Editing an antibody against a carboxymuconolactone decarboxylase family protein

The target was a carboxymuconolactone decarboxylase family protein from Actinomycetes.

Target sequence: MGAVPLSKRDRSLATVSALLAMGNIDQLNFHLPFARDNGVTEQELIETITHLAFYTGWPKAMSAMTVAKNAFTTEEN

Starting antibody Fv, numbered sequentially along each chain: VH: QVQLVQSGAEVKKPGASVKVSCKASGYTFTNRNVHWVRQAPGQGLEWMGYIIRNNGFTKYNEKFKGKATMTSDTSASTAYMELSSLRSDDTAVYYCARGRKSRTAFEYWGQGTTVTVSS VL: DIVMTQSPSTLSASVGDRVTITCKASQSIDDYLAWYQQKPGKAPKLLISDASTLQSGVPSRFSGSGSGTEFTLTISSLQPDDFATYFCQQGLTEELTFGQGTKLEIK

Modelled complex:
């Protein structure tokens, strides 16, 4: 049985986590909805930010949470 | 069906400004980025940047910082791009484009707005 | 910036030919690659997303392949309606980039 490559979901989750850790909060405006479209649920993304707060620091995590709330506000036309 | 309808063609003199609009219409789910793409006569496509409709966050291609200003009116489902200090090499067709959700493959394009800058 | 390089820049072909257009990325973009068709005076039309996913309403003679840095668009039997300019576009990063385009002309 061959190796299983990273899914788009797992790649996006890793990307969001790295951006958060590096403090690239502005890029989360793009990458949070992108991760959702790649199969990471909004709830999973919020829990990821909360989980990582002890590693990234709460100021970064709170900034990321603000971006997530804005990104996950949905309007239908 | 989502449609992106852009404002009409503009003829401007150097030094003027122009504001192009892009209105989303039709029945659809959306909270996505609105992208702007430029095509100079006989040239390829250039990505100019995007605006996030919900919160007004913008990301510009560095080439167009200071030239382009992107805004949106969420209540009117309309995005705008203003070009300032127009020069003859700003003559181009300007498109708005959107993917489904936040996808970056653009399924929806406006019809394009021709901006002609003549001295 | 991820640079997208298309080849050839211009391609002359006859109706019925098999045509292949190549797009190369300066770094891996996994499968975040789209192909567009554009006719004069018209907006681009999305043909292929995710390197190989054919969009609804696009004829099955169009196909896409590749991952990583090298991608191809293939038209298996060229039709008169297919003479146009074709663009690839990477969608991995928030700073999107297009290839320079390939003009497909009648021979």
């Amino acid at each position: 049985m061959g190796a299983v490559p990273l899914s788009k979901r797992d790649r996006s989750l890793a990307t969001v986590s790295a951006l958060l850790a590096m403090g690239n909060i502005d890029q989360l405006n793009f990458h949070l909805p992108f991760a959702r479209d790649n199969g990471v649920t909004e709830q999973e993304l919020i829990e990821t930010i909360t989980h990582l707060a002890f590693y990234t620091g709460w100021p970064k995590a709170m900034s990321a949470m603000t971006v997530a709330k804005n990104a996950f506000t949905t309007e239908e036309n | 069906q989502v449609q992106l309808v852009q404002s009409g063609a503009e003829v401007k003199k150097p030094g003027a400004s122009v504001k192009v609009s892009c209105k989303a219409s039709g029945y659809t789910f959306t909270n996505r980025n609105v992208h702007w793409v430029r095509q100079a006569p006989g040239q390829g496509l250039e990505w100019m940047g995007y605006i996030i409709r919900n919160n007004g966050f913008t990301k510009y291609n560095e080439k167009f910082k200071g030239k382009a200003t992107m805004t949106s009116d969420t209540s009117a489902s309309t995005a705008y791009m203003e070009l300032s200090s127009l020069r003859s090499d700003d003559t181009a067709v300007y498109y708005c484009a959107r993917g489904r959700k936040s996808r970056t493959a653009f399924e929806y394009w406006g019809q394009g707005t021709t901006v002609t800058v003549s001295s | 910036d991820i640079v997208m390089t298309q080849s050839p820049s211009t391609l002359s072909a006859s109706v019925g030919d098999r045509v292949t257009i190549t797009c190369k990325a300066s770094q891996s973009i996994d499968d975040y690659l789209a192909w567009y068709q554009q006719k004069p005076g018209k907006a681009p039309k999305l043909l292929i997303s995710d390197a190989s996913t054919l969009q609804s309403g696009v004829p099955s003679r169009f196909s896409g392949s590749g991952s990583g840095t090298e991608f191809t668009l293939t038209i298996s039997s060229l039709q008169p309606d297919d003479f146009a300019t074709y663009f690839c576009q990477q969608g991995l990063t928030e700073e999107l980039t297009f290839g320079q385009g390939t003009k497909l002309e009648i021979k």

All structures and effects on binding described here came from computation, not from experiment.

Step 1 made the edits H:Phe29Leu/H:Arg32Lys/H:Arg100Phe (H: and L: mark the antibody's heavy and light chains, and target residues have no prefix). The variant came out level with the start in the prediction. Where H:Arg32 had made no lasting contact, the lysine hydrogen-bonded to the backbone of the target's Ala71 and Thr73 and lay against Thr73 and Glu75. H:29 only grazed the target before and after, and H:100 stayed uninvolved. Elsewhere, H:Tyr50 came off Phe30 and L:Glu94 lost its hydrogen bond to Gln27, which may have offset the gains. The start remained the running best.

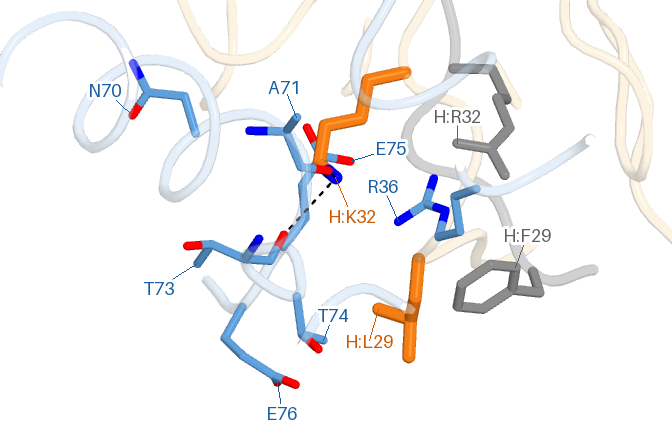
H:Arg32Lys and H:Phe29Leu near target Ala71, Thr73, Thr74 and Glu75, with old side chains in gray, new ones in orange and target residues in blue. In every panel, a dashed line is a polar contact in that particular model; the discussion ignores those that don't recur across predictions.

Step 2, H:Asn33Phe, was predicted to strengthen binding. The asparagine, in CDR-H1, had no steady partner, whereas the phenylalanine settled against the target's Phe30 and Pro33. An aromatic ring is a natural match for those nonpolar rings, and covering them probably accounted for the gain. The contacts around it shifted too. H:Arg103 gained packing against Pro33 and a salt bridge to Asp37, while coming close to the like-charged Arg36. H:Ser102 lost its packing on Pro33 and its backbone hydrogen bond to Asp37, and H:Asn55 moved off Asn70. The edit was carried forward.

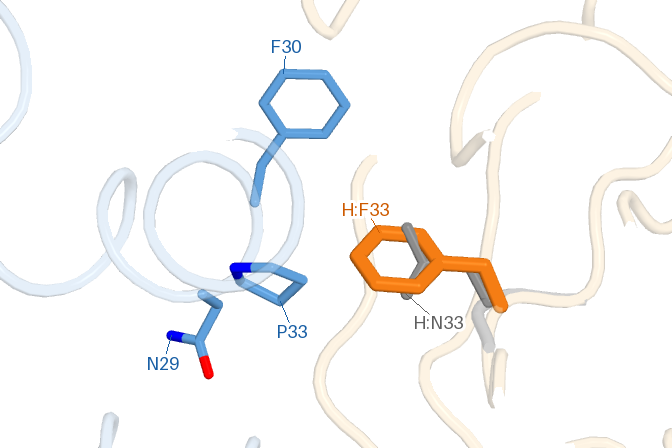
H:Asn33Phe beside target Asn29, Phe30 and Pro33.

In step 3, H:Arg103Pro came out ahead in the prediction and joined the running best. This CDR-H3 arginine had rested on Phe30, Pro33, Phe34 and Asp37, holding Asp37 by both a salt bridge and a backbone hydrogen bond. Proline gave up those bonds and the Pro33 contact but kept the rest of the packing. It also removed a positive charge from beside Arg36. That relief, or a stiffer loop presenting a compact nonpolar ring to the target's phenylalanines, may have outweighed the lost salt bridge.

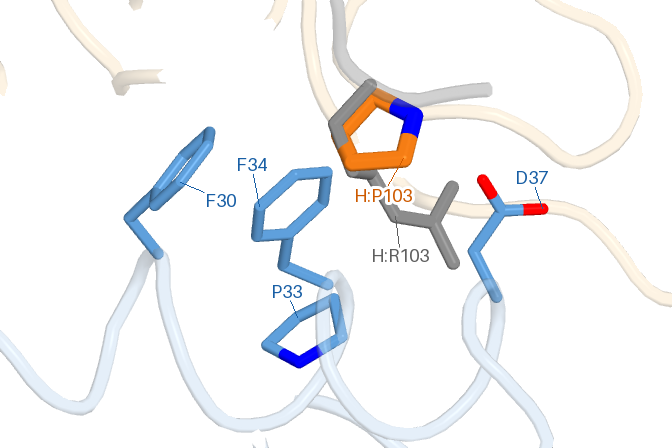
H:Arg103Pro with target Phe30, Pro33, Phe34 and Asp37.

Step 4 combined H:Phe33Gly/H:Phe57Val/L:Asp31Lys, and the predicted effect was strongly negative. The variant could not be placed reliably on the target, so only the old contacts offered clues. Glycine removed the ring that had covered Phe30 and Pro33, valine shortened the side chain lying on Asp26 and Asn29, and lysine reversed the charge that had paired with Lys8. Each was a plausible cause, and none was kept.

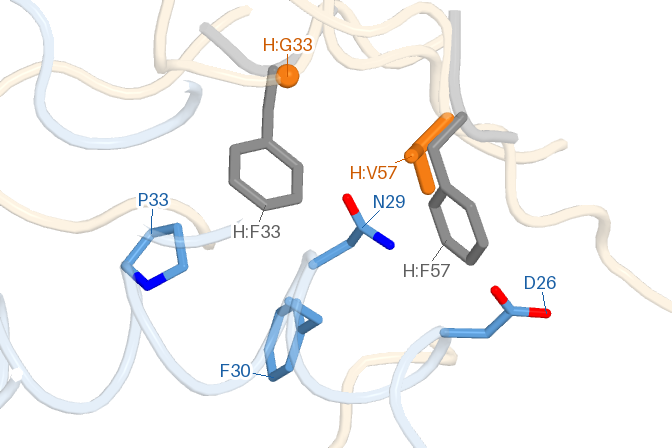
H:Phe57Val and H:Phe33Gly, laid onto the earlier design's pose, with target Asp26, Asn29, Phe30 and Pro33.

H:Thr30Arg, in step 5, was predicted to be harmless but no help. The threonine had only brushed Arg36 and Glu75. The arginine made a backbone hydrogen bond to Arg36 but also brought its own positive charge close to that residue, so the effects may have cancelled. Threonine stayed.

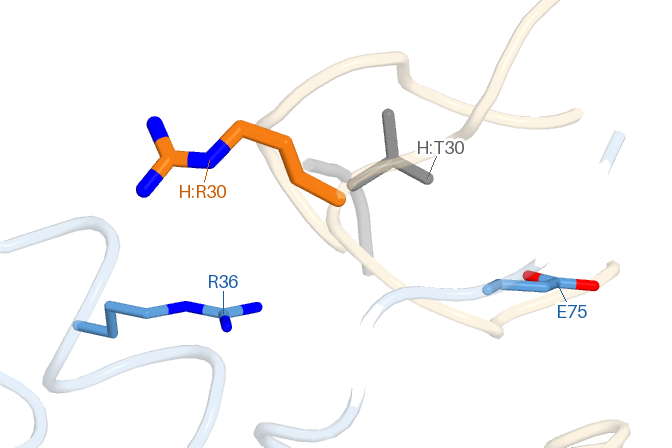
H:Thr30Arg near target Arg36 and Glu75.

Step 6 tried H:Thr30Trp/L:Asp31Glu/L:Glu94Leu, which came out far behind in the prediction and was dropped. No trustworthy model of the complex emerged. In the running best, H:Thr30 sat at the fringe of the interface, L:Asp31 formed the salt bridge with Lys8, and L:Glu94 leaned on Phe30. Glutamate preserved the negative charge at L:31, but its extra length, the bulk of tryptophan or the loss of the acid at L:94 could each have mattered.

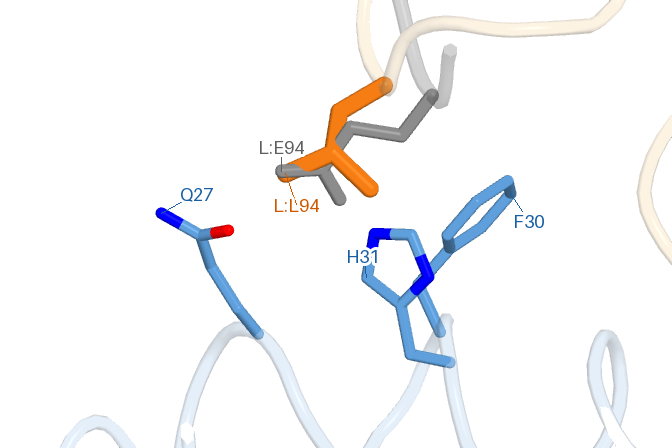
L:Glu94Leu with target Gln27, Phe30 and His31.

For step 7, H:Asn55Gln/L:Asp31Trp/L:Glu94Met was predicted to weaken binding greatly, and the running best stood. The edits altered the residue that hydrogen-bonded to Asn29, took away the acid facing Lys8, and replaced the glutamate beside Phe30. Again the binding position was too uncertain for new contacts to be read. Steps 4, 6 and 7 all changed L:Asp31, which cast suspicion on that position, although none tested it alone.

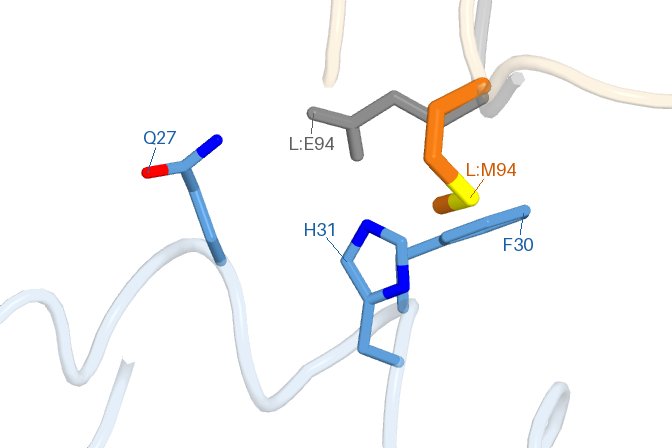
L:Glu94Met, laid onto the earlier design's pose, with target Gln27, Phe30 and His31.

Step 8 introduced H:Thr30Arg/H:Phe57Tyr/H:Arg100Lys, with a neutral predicted effect. The tyrosine lay on Asp26 and Asn29 just as phenylalanine had, suggesting room for a hydroxyl as long as the ring remained. H:Arg30 packed against Arg36, again with both a backbone hydrogen bond and like charges close together, and H:100 still had no regular partner. New contacts from H:Thr28 to Thr74 and from H:Ser102 to Asp37 brought no net advantage, and the edits were left out.

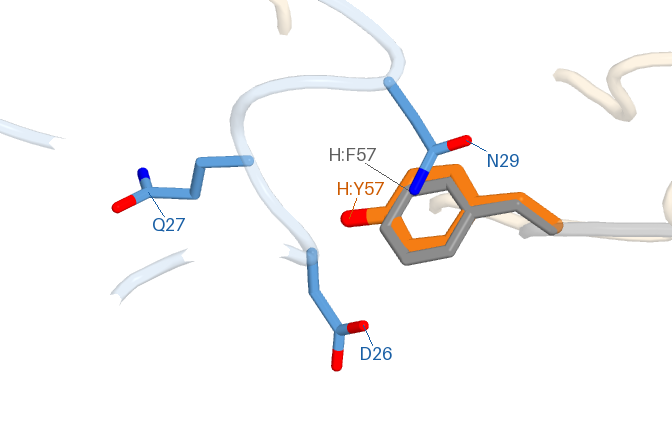
H:Phe57Tyr beside target Asp26, Gln27 and Asn29.

In step 9, H:Arg32Lys/H:Arg53Leu/H:Phe57Asn was predicted to be harmful and was set aside. Lysine reproduced the contacts that H:Arg32 had by then acquired, a hydrogen bond to the Thr73 backbone and packing against Glu75. Leucine, however, could not replace the salt bridge from H:Arg53 to Glu75, and the asparagine at H:57 hardly reached Asp26 and Asn29. The CDR-H2 edits at H:53 and H:57 therefore looked the likelier causes.

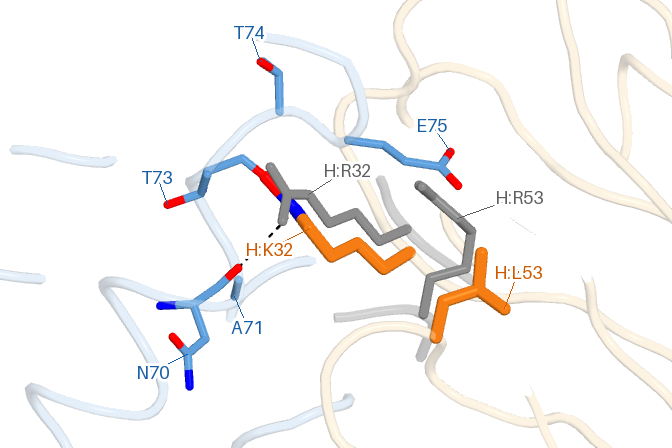
H:Arg32Lys and H:Arg53Leu with target Asn70, Ala71, Thr73, Thr74 and Glu75.

Step 10, H:Phe57Leu, came out behind in the prediction. Leucine still met Asn29 but no longer covered Asp26. Across the interface, L:Tyr32 traded its hydrogen bond to Asn38 for one to Arg11. Being hydrophobic was apparently not enough at H:57, where a broad, flat ring could span both target residues. Phenylalanine was retained.

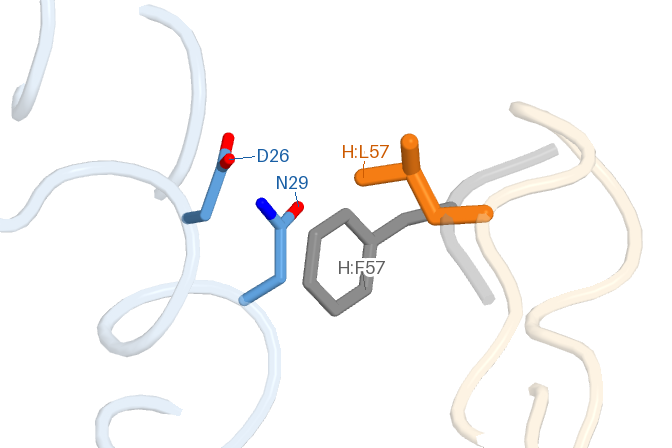
H:Phe57Leu with target Asp26 and Asn29.

With H:Tyr27Phe, step 11 left predicted binding about the same. The tyrosine had made no persistent contact, and without the hydroxyl the ring only skimmed Glu75 and Asn77 in the target's C-terminal tail. Little was gained or lost, and the running best did not change.

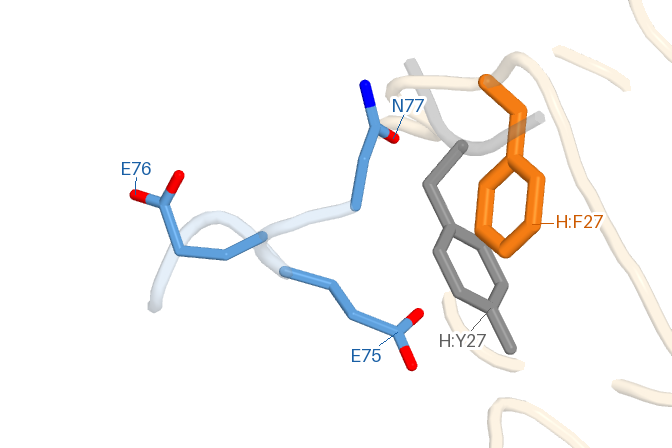
H:Tyr27Phe near target Glu75, Glu76 and Asn77.

Step 12 made the edit H:Lys101Ser, which was predicted to be harmless. Despite its complementary charge, the lysine had scarcely touched Asp37. The shorter serine hydrogen-bonded to it, and H:Thr28 picked up a contact with Glu76. A new hydrogen bond often earns little because it replaces bonds to water, which may be why there was no gain. The edit was not adopted.

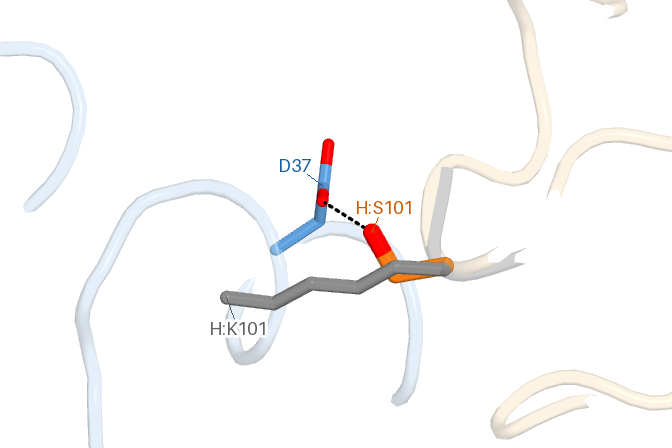
H:Lys101Ser beside target Asp37.

In step 13, H:Phe57Asn was tested alone, and its predicted effect was negative. Like leucine, asparagine kept the contact with Asn29 and lost the one with Asp26. A nonpolar and a polar replacement had now fallen short in the same way, while tyrosine had been tolerated in step 8, pointing to ring size and shape as the useful properties. This edit could also have explained the setback in step 9. It was discarded.

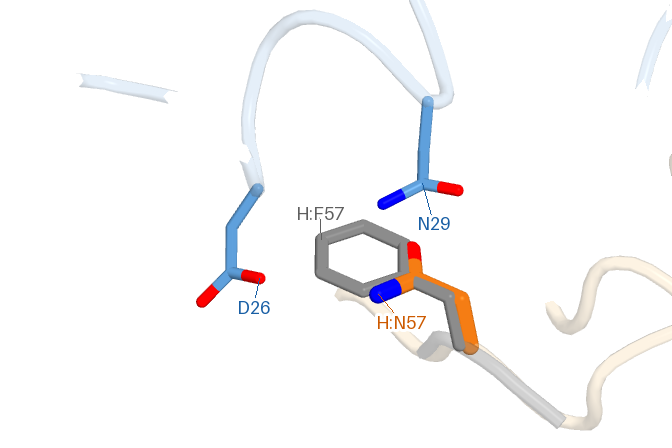
H:Phe57Asn with target Asp26 and Asn29.

Step 14, H:Asn55Tyr, was predicted to weaken binding. The asparagine had hydrogen-bonded to the target's Asn29, whereas the tyrosine rested against Asn70. The framework residue H:Ser77 gained a hydrogen bond to Asn77, but the exchange was still unfavorable. A small amide able to pair with another amide seemed to suit this spot better than a large ring, and asparagine stayed.

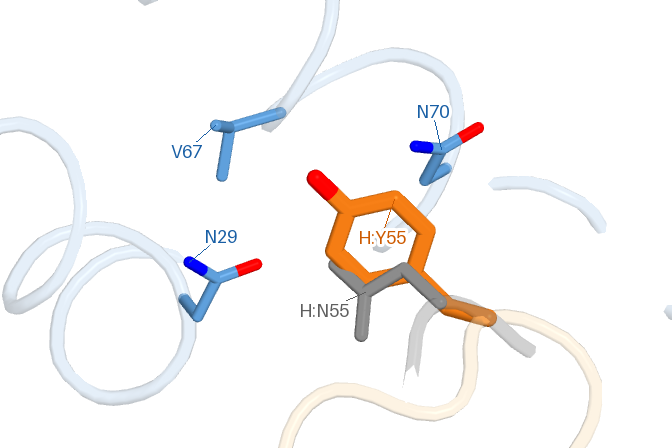
H:Asn55Tyr among target Asn29, Val67 and Asn70.

L:Tyr32Leu followed in step 15 and came out behind in the prediction. This CDR-L1 tyrosine had lain against Lys8, Phe34 and Asn38 and hydrogen-bonded to Asn38. Leucine, shorter and without a hydroxyl, kept only the Lys8 contact. A hydrogen bond from H:Asn54 to Asn70 and packing of L:Asp31 against Lys8 appeared but evidently did not compensate, so the tyrosine remained.

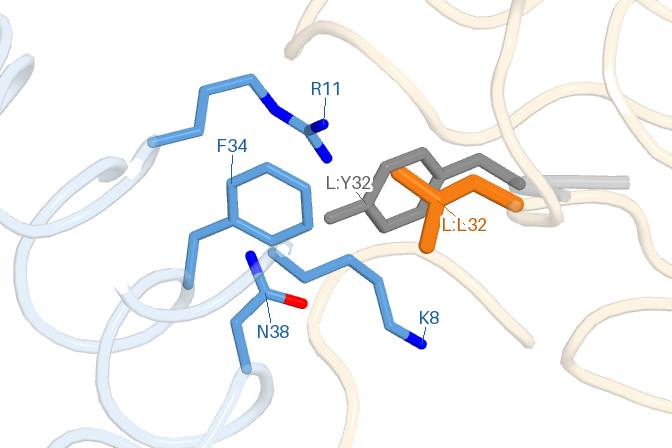
L:Tyr32Leu with target Lys8, Arg11, Phe34 and Asn38.

Step 16 tried H:Arg32Trp, which was predicted to be helpful and was carried forward. Tryptophan preserved the arginine's hydrogen bond to the Thr73 backbone and its packing against Glu75, and added further hydrogen bonding to Thr73. Nearby, backbone-to-backbone hydrogen bonds formed between H:Tyr27 and Asn77 and between H:Phe29 and Glu75. H:Asn54 also bonded to Asn70, while H:Tyr50 lost contact with Phe30. The rigid indole may have helped align the target's tail along CDR-H1 in a way that flexible arginine and lysine had not.

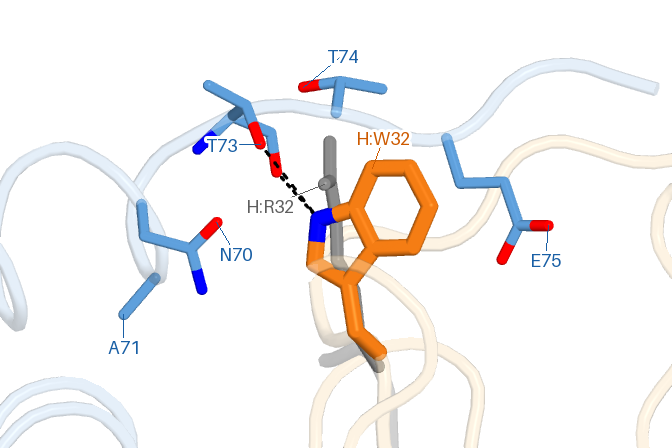
H:Arg32Trp with target Asn70, Ala71, Thr73, Thr74 and Glu75.

Step 17 combined H:Tyr27Phe/L:Asp50Leu/L:Gly91Ala. The predicted effect was positive, and all three entered the running best. H:Phe27 kept the backbone bond to Asn77 and now also packed against Glu75 and Asn77. L:Leu50 gave up a salt bridge to Lys8 for a glancing touch, L:91 remained at the edge of Phe34, and H:Asn54 and H:Asn55 lost contacts with Asn70. H:Tyr27Phe had been neutral in step 11, so it may have benefited from the tail's new arrangement. The light-chain edits could equally have contributed, though their contacts did not show how.

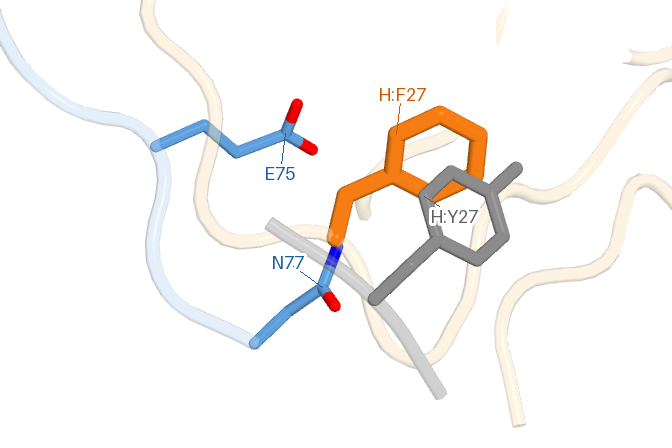
H:Tyr27Phe beside target Glu75 and Asn77.

In step 18, H:Ile52Tyr came out far behind in the prediction and was rejected. Both side chains packed against Asn29, but with tyrosine present, H:Phe57 lost its own contact with that residue. The larger ring may have crowded its neighbor, although this change alone hardly explained so large a drop.

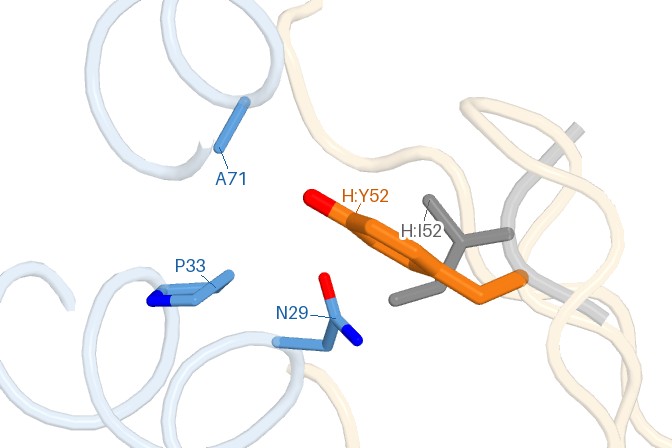
H:Ile52Tyr with target Asn29, Pro33 and Ala71.

The best design overall was the one from step 17, carrying H:Tyr27Phe/H:Arg32Trp/H:Asn33Phe/H:Arg103Pro/L:Asp50Leu/L:Gly91Ala. It came out far ahead of the start in the prediction, and its interface was modelled with confidence.

Its sequence: VH: QVQLVQSGAEVKKPGASVKVSCKASGFTFTNWFVHWVRQAPGQGLEWMGYIIRNNGFTKYNEKFKGKATMTSDTSASTAYMELSSLRSDDTAVYYCARGRKSPTAFEYWGQGTTVTVSS VL: DIVMTQSPSTLSASVGDRVTITCKASQSIDDYLAWYQQKPGKAPKLLISLASTLQSGVPSRFSGSGSGTEFTLTISSLQPDDFATYFCQQALTEELTFGQGTKLEIK

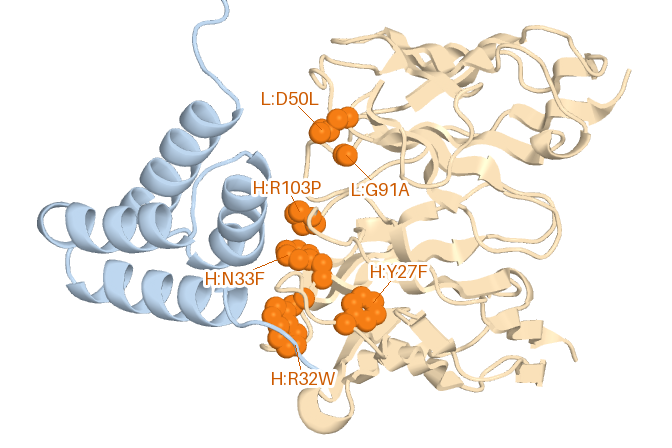
The whole final complex, with the target in pale blue, the antibody in pale orange and side chains that differ from the start as orange spheres.

The predictions favored a binder that covered the target's nonpolar patch of Phe30, Pro33 and Phe34, using an aromatic ring at H:33 and proline at H:103, supported by H:Thr104 and L:Glu94. They also favored holding the tail from Thr73 to Asn77 along CDR-H1, with tryptophan at H:32 and backbone hydrogen bonds from H:27 and H:29. In the final model, H:Arg53 and H:Arg98 supplied positive partners for Glu75.

Around Asp26 and Asn29, the preferred arrangement was an aromatic ring at H:57, isoleucine at H:52 and a small amide at H:55. On the light chain, it was tyrosine at L:32, reaching Phe34 and Asn38, alongside aspartates at L:30 and L:31 facing Arg11 and Lys8, though neither acid was tested alone. The predictions argued against smaller, nonaromatic side chains at H:57 or L:32, against tyrosine's bulk at H:52 or H:55, and, less certainly, against disturbing L:Asp31.